Mutations in a minibinder against bacterial mannose-1-phosphate guanylyltransferase 1

Target, mannose-1-phosphate guanylyltransferase 1: MREPVQRVAKPWGHELLIAHTESYVGKILVIEPGEALSLQLHRVKDETFHVVRGEIELVVEEEGVLVAQPLRPGESYRVPAGTRHRMIAGPEGCELFEVSTPHLEDVVRLEDRYGRS

Starting binder: QRPRIEFPLEDFEGLSDAQDFAVSFVFYVYANGGDYTEEEVRARARRKGLEDLDEAVAAVRRIYEKFLRRLREAQ

Predicted structure:
């Protein structure tokens, strides 16, 4: 079954929604150089990011503190539900593959840097 | 190799637009060699649509100083 790829514009770049079933969601996130997602968490969504191109600084909650660390092409990081995280693209921008449980609208933003939800 | 750097949660929560910009800018600069000018901050803040460029510069300076302290502690 062919499915259209949906492109969703974002202040930091765009997403491609490439798969959405009752069992999973697949996205590609294209983040422009030096752009970032706001600090956020998901109530039930469990997701894994895989870096396809570029580099990110991943700021992620581990054991009650936020830990900043680089994530490079070929590397993955699983973000379970309830985990605070933020991604900042390096000087080349980045492309991330995201796989997740099917909870497309499950975002709690801890700071709305763009003045809207 | 860049180290793992730990931050208290409040360093990233409740940020103003200028502070949120500054966090992103500081990490971008760190990934790109670790130096910047106020002119670069203003140019990027203007491109991002921030209205108060002086506040953006001030936020970058304060957050970069905090970042360097955390980086020193991680080493």
């Amino acid at each position: 079954m062919r499915e259209p790829v949906q492109r969703v514009a974002k202040p930091w770049g765009h997403e491609l929604l490439i798969a959405h079933t009752e069992s999973y969601v697949g996205k590609i996130l294209v983040i422009e150089p030096g752009e970032a997602l706001s600090l956020q968490l998901h109530r039930v969504k469990d997701e894994t990011f895989h870096v396809v191109r570029g580099e990110i600084e991943l700021v992620v909650e581990e054991e009650g503190v936020l830990v900043a660390q680089p994530l490079r092409p070929g590397e993955s990081y699983r973000v379970p539900a309830g985990t605070r995280h933020r991604m900042i693209a390096g000087p080349e921008g980045c492309e991330l593959f995201e796989v997740s449980t099917p909870h497309l609208e499950d975002v709690v933003r801890l700071e709305d840097r763009y003045g809207r939800s | 190799q860049r180290p793992r750097i730990e931050f208290p949660l409040e360093d990233f929560e409740g940020l103003s637009d200028a502070q949120d910009f500054a966090v992103s800018f500081v990490f971008y600069v760190y990934a790109n060699g670790g130096d910047y000018t106020e002119e670069e901050v203003r140019a990027r803040a203007r491109r991002k649509g921030l209205e108060d460029l002086d506040e953006a510069v001030a936020a970058v300076r304060r957050i970069y100083e905090k970042f360097l302290r955390r980086l020193r502690e991680a080493q």

Binding was never measured, and every structure and outcome below came from computational prediction.

1. Under Q1R and D20E together, predicted binding to the target was impaired relative to the starting design. Q1, in the binder's opening loop, had only grazed target R72, and R1 made no lasting contact. D20, in the binder's first helix, had formed a salt bridge and a backbone hydrogen bond with target R86. E20 kept the salt bridge but lost the hydrogen bond and came up against target E111. The longer side chain may have carried its negative charge too near another acid, although Q1R could also have contributed. The starting design was kept.

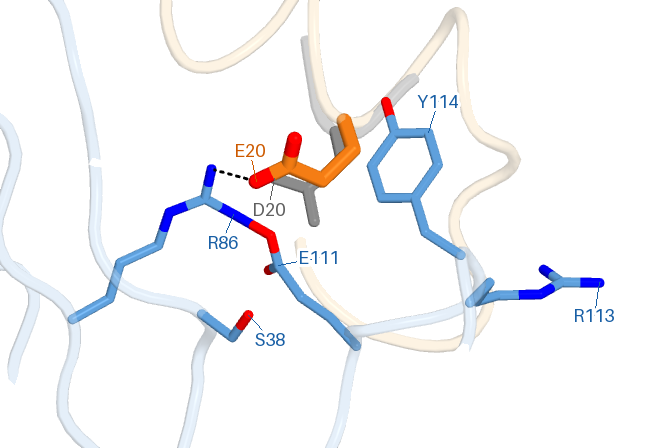
D20E with target R86 and E111, with the old side chain in gray, the new one in orange and target residues in blue. These views use one predicted model apiece and draw its polar contacts as dashes; the text counts only contacts that most of the models share.

2. In the variant with R4M and K48Q, the modelled bond with the target was weaker than in the best design so far. R4, in the opening loop, had formed a salt bridge with target E62 and rested against V67. M4 touched target V67 and Q69 but had no charge to offer E62. In the binder's second helix, the salt bridge from K48 to target E35 gave way to a hydrogen bond from Q48. Both mutations removed a positive partner from an acidic target residue, a plausible cost that could not be divided between them. Neither was kept.

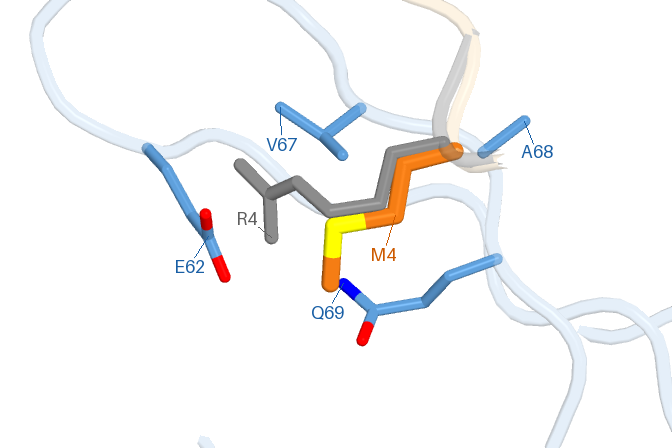
R4M with target E62, V67 and Q69.

3. With I5F and D20E, predicted engagement with the target faded sharply. The binder could no longer be placed reliably, so there were no new contacts to interpret. I5, in the binder's strand, had been hydrogen bonded backbone to backbone with target A68, and D20 had held target R86. A bulky ring at position 5 might have disturbed the strand pairing, but its effect was not separated from that of D20E. Both were dropped.

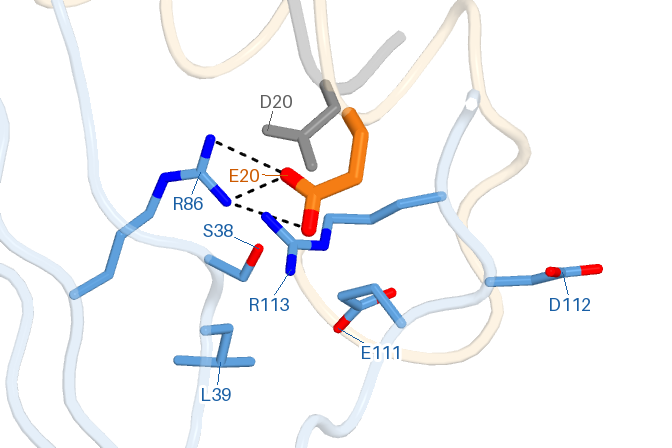
D20E with target S38, R86 and E111.

4. Much weaker binding to the target was computed for D20R, which was discarded. Here too the position of the binder was uncertain. The mutation replaced the short, acidic partner of target R86 with a long, positively charged side chain. Repulsion between the arginines, perhaps with crowding, was a reasonable explanation, though there was no dependable structure to confirm it.

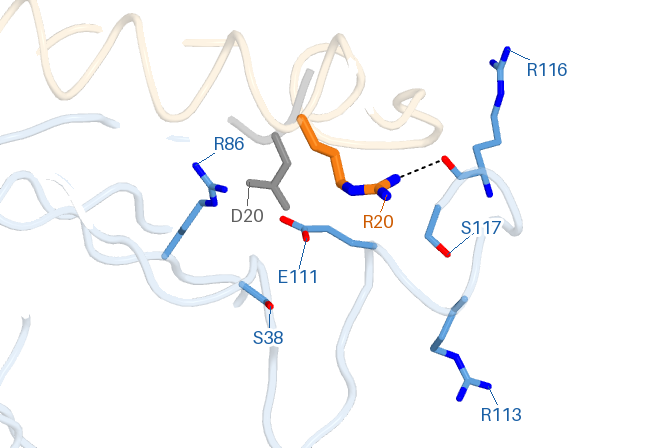
D20R with target S38, R86 and E111.

5. Relative to the best design so far, F27Y was predicted to bind far worse. F27, in the first helix, had lain against E57, V59, A68 and I88 on the target's strands, a largely nonpolar patch. No trustworthy arrangement of the complex emerged with Y27. Tyrosine adds only a hydroxyl, but that group needs both room and a hydrogen bonding partner, and the patch may have offered neither. F27 stayed.

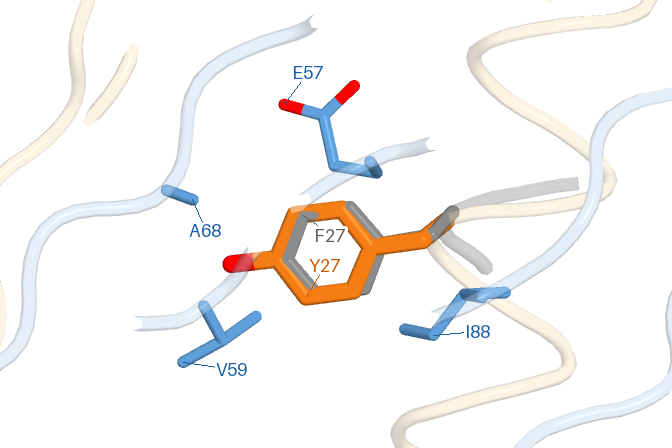
F27Y with target E57, V59, A68 and I88.

6. Modelled binding under L15I and R44Q was severely impaired. L15, in the loop before the first helix, had brushed target R86 and E111, and I15 only brushed D112. R44, in the second helix, had donated a hydrogen bond to the backbone of target P33, whereas the shorter Q44 made no persistent contact. That lost bond may have mattered, and branching at position 15 may have altered the loop, but the contacts did not readily account for so large a drop. Neither mutation was kept.

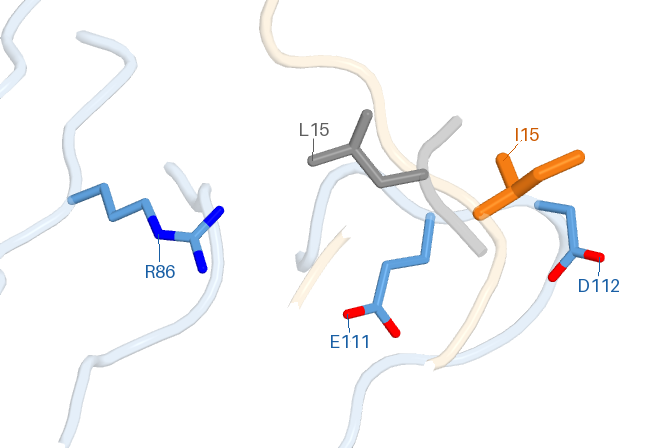
L15I with target R86, E111 and D112.

7. In the F12L variant, the predicted bond with the target was stronger than in the best design so far. F12, in the loop after the binder's strand, had touched target V59 and L66, while L12 touched only L66. Elsewhere, binder E13 gained contact with target L39, and binder D20 gained a hydrogen bond to target S38. The smaller hydrophobic side chain may have let the neighboring residues settle more favorably against the target. F12L was carried forward.

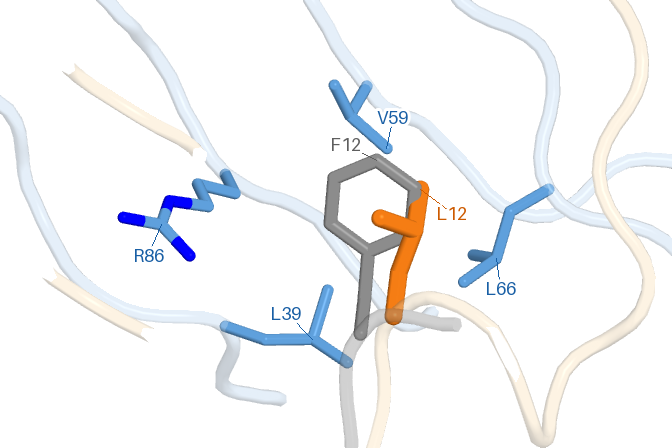
F12L with target L39, V59 and L66.

8. With E6R and L9I, computed engagement with the target intensified. In the binder's strand, R6 lay against target V65 just as E6 had. In the following loop, L9 had touched target V65, L66 and R84, and I9 exchanged L66 for G64. Isoleucine may have suited the shape of this surface, and arginine may have suited a region containing target E61 and E62, although no new salt bridge appeared. Neither mutation could be credited alone. Both joined F12L in the best design so far.

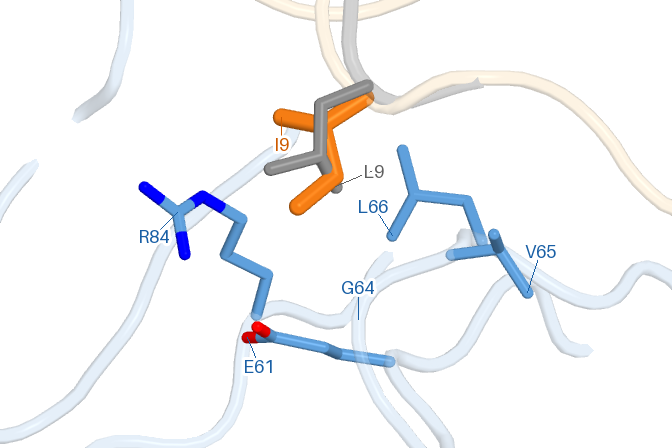
L9I with target G64, V65, L66 and R84.

9. Weaker binding to the target was computed for L12F combined with R62A. Binder position 62, in the third helix, had no sustained target contact as either arginine or alanine. The restored F12 reached target L39 and V59 as well as L66. Binder F7 gained contact with target A68, and binder S24 gained a hydrogen bond to R86. However, binder E13 lost target L39 and L110, and binder Y28 lost P33. The ring may have displaced its neighbor E13, though an indirect effect of R62A remained possible. Both were dropped.

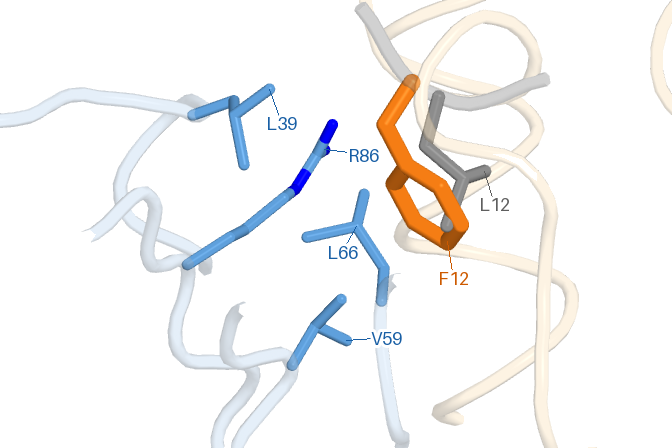
L12F with target L39, V59 and L66.

10. Compared with the best design so far, the variant with I9M and R44Y was expected to bind worse. M9 kept the contacts of I9 and added target E61 and L66. R44 had lain against target G34 and hydrogen bonded to the backbones of P33 and G34, and Y44 retained only the bond to G34. Binder residues E13, Y28 and K48 lost close contact with target L110, P33 and E35, respectively, while E13 and S24 gained contacts with target R84 and R86. A looser hold on the target loop around G34 may have outweighed these gains, but the mutations were not separated. Neither was kept.

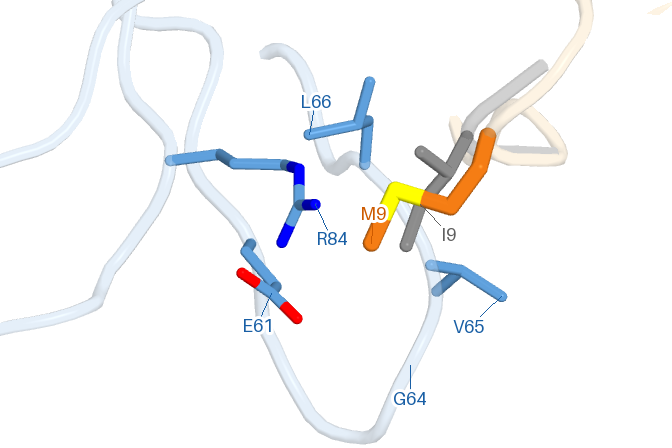
I9M with target E61, G64, V65, L66 and R84.

11. Predicted binding to the target under S16T was essentially preserved. Serine and threonine, just before the binder's first helix, each made only glancing contact with target D112. Binder Y28 lost its contact with target P33 at no evident cost. The added methyl group probably had little to act on at this edge of the interface, and S16 was retained.

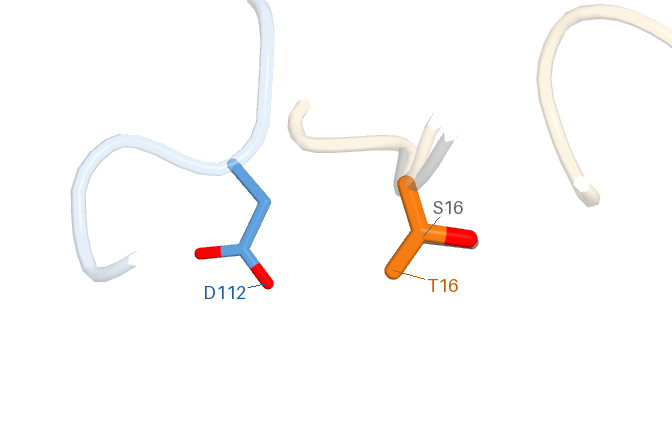
S16T with target D112.

12. In the variant with L12F alone, the modelled bond with the target was weaker than in the best design so far. F12 again spread across target L39, V59 and L66, and the contacts of binder F7 with target A68 and binder S24 with target R86 returned. Binder I9 lost target V65, and binder E13 again lost L39. Phenylalanine was thus unfavorable even without R62A. It touched more of the target than leucine did, but apparently at the expense of its neighbors in the loop. L12 stayed.

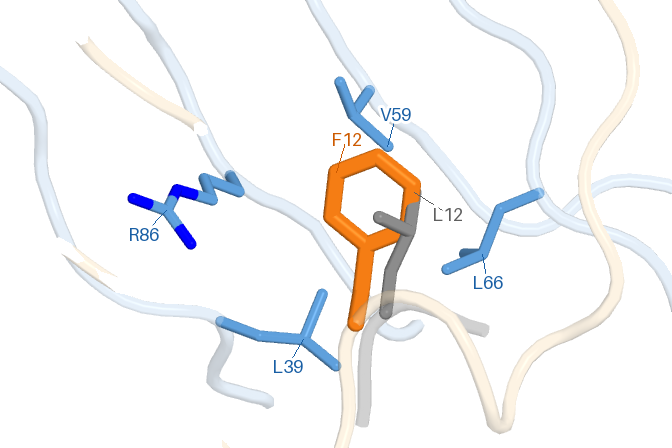
L12F with target L39, V59 and L66.

13. The Y28L variant's computed engagement with the target remained about steady. Y28, in the first helix, had covered P33, G34, G90 and P91 in the target's loops. L28 kept all but P33, and binder R44 gained a salt bridge with target E35. This glycine- and proline-rich surface seemed to accept nonpolar cover without requiring an aromatic ring or a hydroxyl. With no clear gain, Y28 was retained.

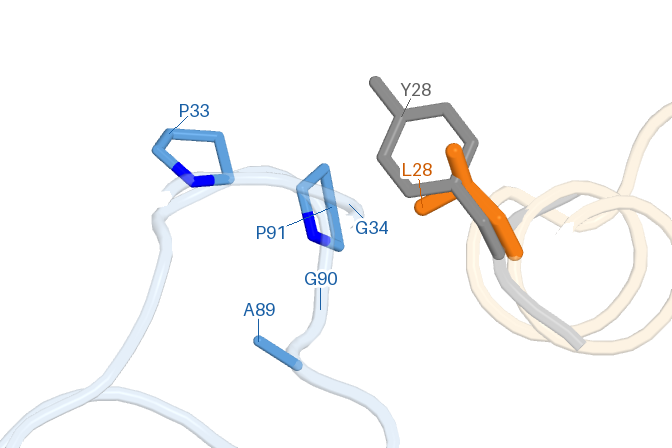
Y28L with target P33, G34, G90 and P91.

14. Far weaker binding to the target was computed for F7M. In the binder's strand, M7 kept the backbone hydrogen bond that F7 had made with target L66. Binder I9 gained contact with L66, and binder Y28 lost target P33. These small shifts did not explain the size of the loss. The rigid ring may have supported the binder's own strand and loop in a way that flexible methionine could not. F7 was kept.

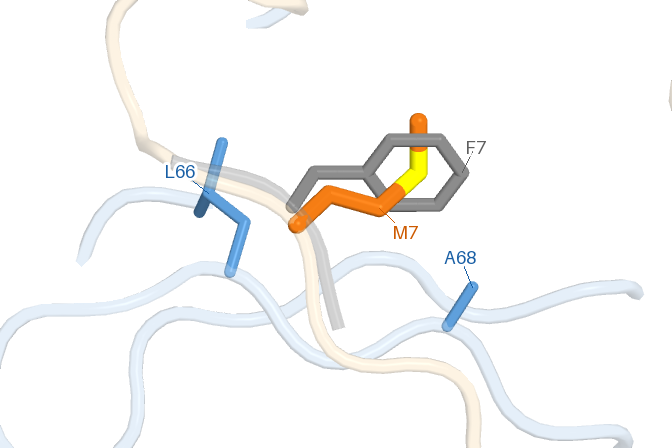
F7M with target L66 and A68.

15. Relative to the best design so far, S24V with A31M was predicted to bind better. Both positions lay in the first helix. S24 had only skimmed target G34, A36, R86 and I88, whereas V24 sat against A36. A31 had scarcely reached target P91, whereas M31 extended across E55, I56, E57, A89 and G90. Binder D20 lost its hydrogen bond to target S38 and its backbone bond to R86, and binder V23 lost contact with R86. Filling underused space with nonpolar side chains probably outweighed those losses, though neither mutation was tested alone. Both were carried forward.

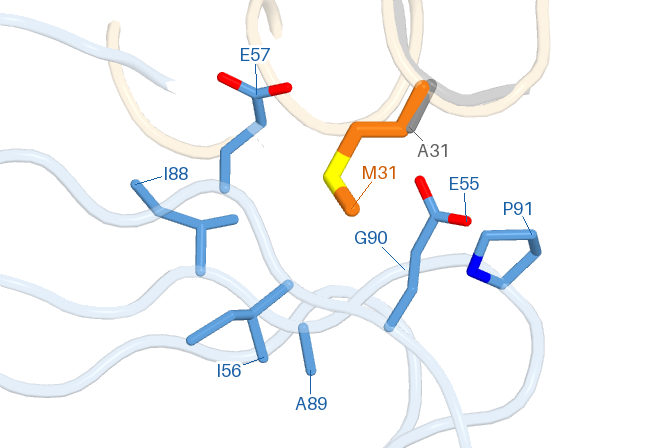
A31M with target E55, I56, E57, A89 and G90.

16. Under D20N, predicted binding to the target was roughly preserved. The salt bridge from binder D20 to target R86 became a hydrogen bond from N20. A negative charge was therefore dispensable in this design. Read alongside the glutamate and arginine variants, the result suggested that the site preferred a short side chain able to accept a hydrogen bond. D20 was retained.

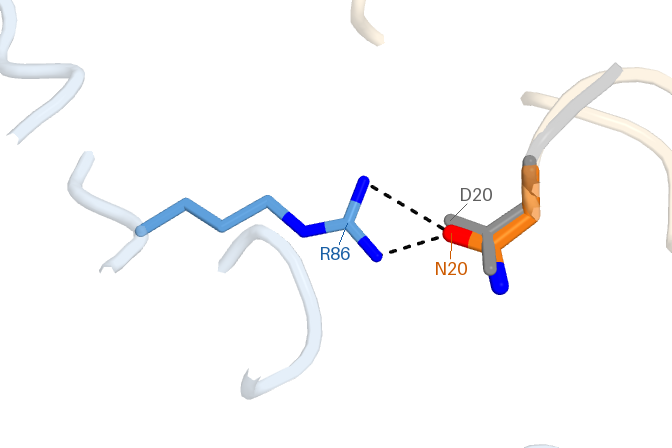
D20N with target R86.

The best design overall was variant 15, carrying E6R, L9I, F12L, S24V and A31M. It was predicted to bind far better than the starting design, and its interface was modelled with confidence.

Final binder: QRPRIRFPIEDLEGLSDAQDFAVVFVFYVYMNGGDYTEEEVRARARRKGLEDLDEAVAAVRRIYEKFLRRLREAQ

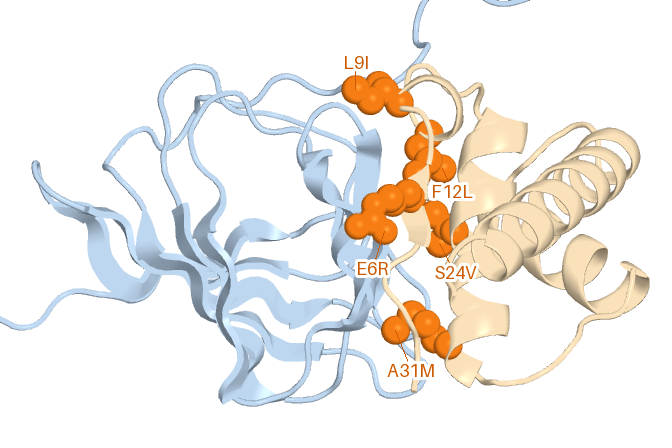
The whole final complex, with the target in pale blue, the binder in pale orange and the side chains that differ from the start as orange spheres.

For this target, the predictions favored a binder strand paired through the backbones of I5 and F7 with target A68 and L66, with phenylalanine at position 7. In the following loop they favored leucine at position 12, which left E13 against target L39 and L110 and salt bridged to R84. I9, beside target G64, V65 and R84, was favored in combination with R6.

Along the first helix, the predictions favored nonpolar cover: F27 on target E57, V59, A68 and I88, tyrosine or leucine at position 28 over G34, G90 and P91, and the pair of V24 against A36 and M31 across E55 to E57, A89 and G90. Position 20 suited a short aspartate or asparagine facing target R86. The final model also matched target acids with positive binder residues, R2 with E55 and E57, R4 with E62 and K48 with E35, although none was tested individually.

The clearest choices to avoid, on these predictions, were tyrosine at binder position 27, arginine at 20, methionine at 7 and phenylalanine at 12. Glutamate at 20, replacement of R44 and removal of the charges at 4 and 48 also appeared only in variants predicted to bind worse, but always alongside another mutation.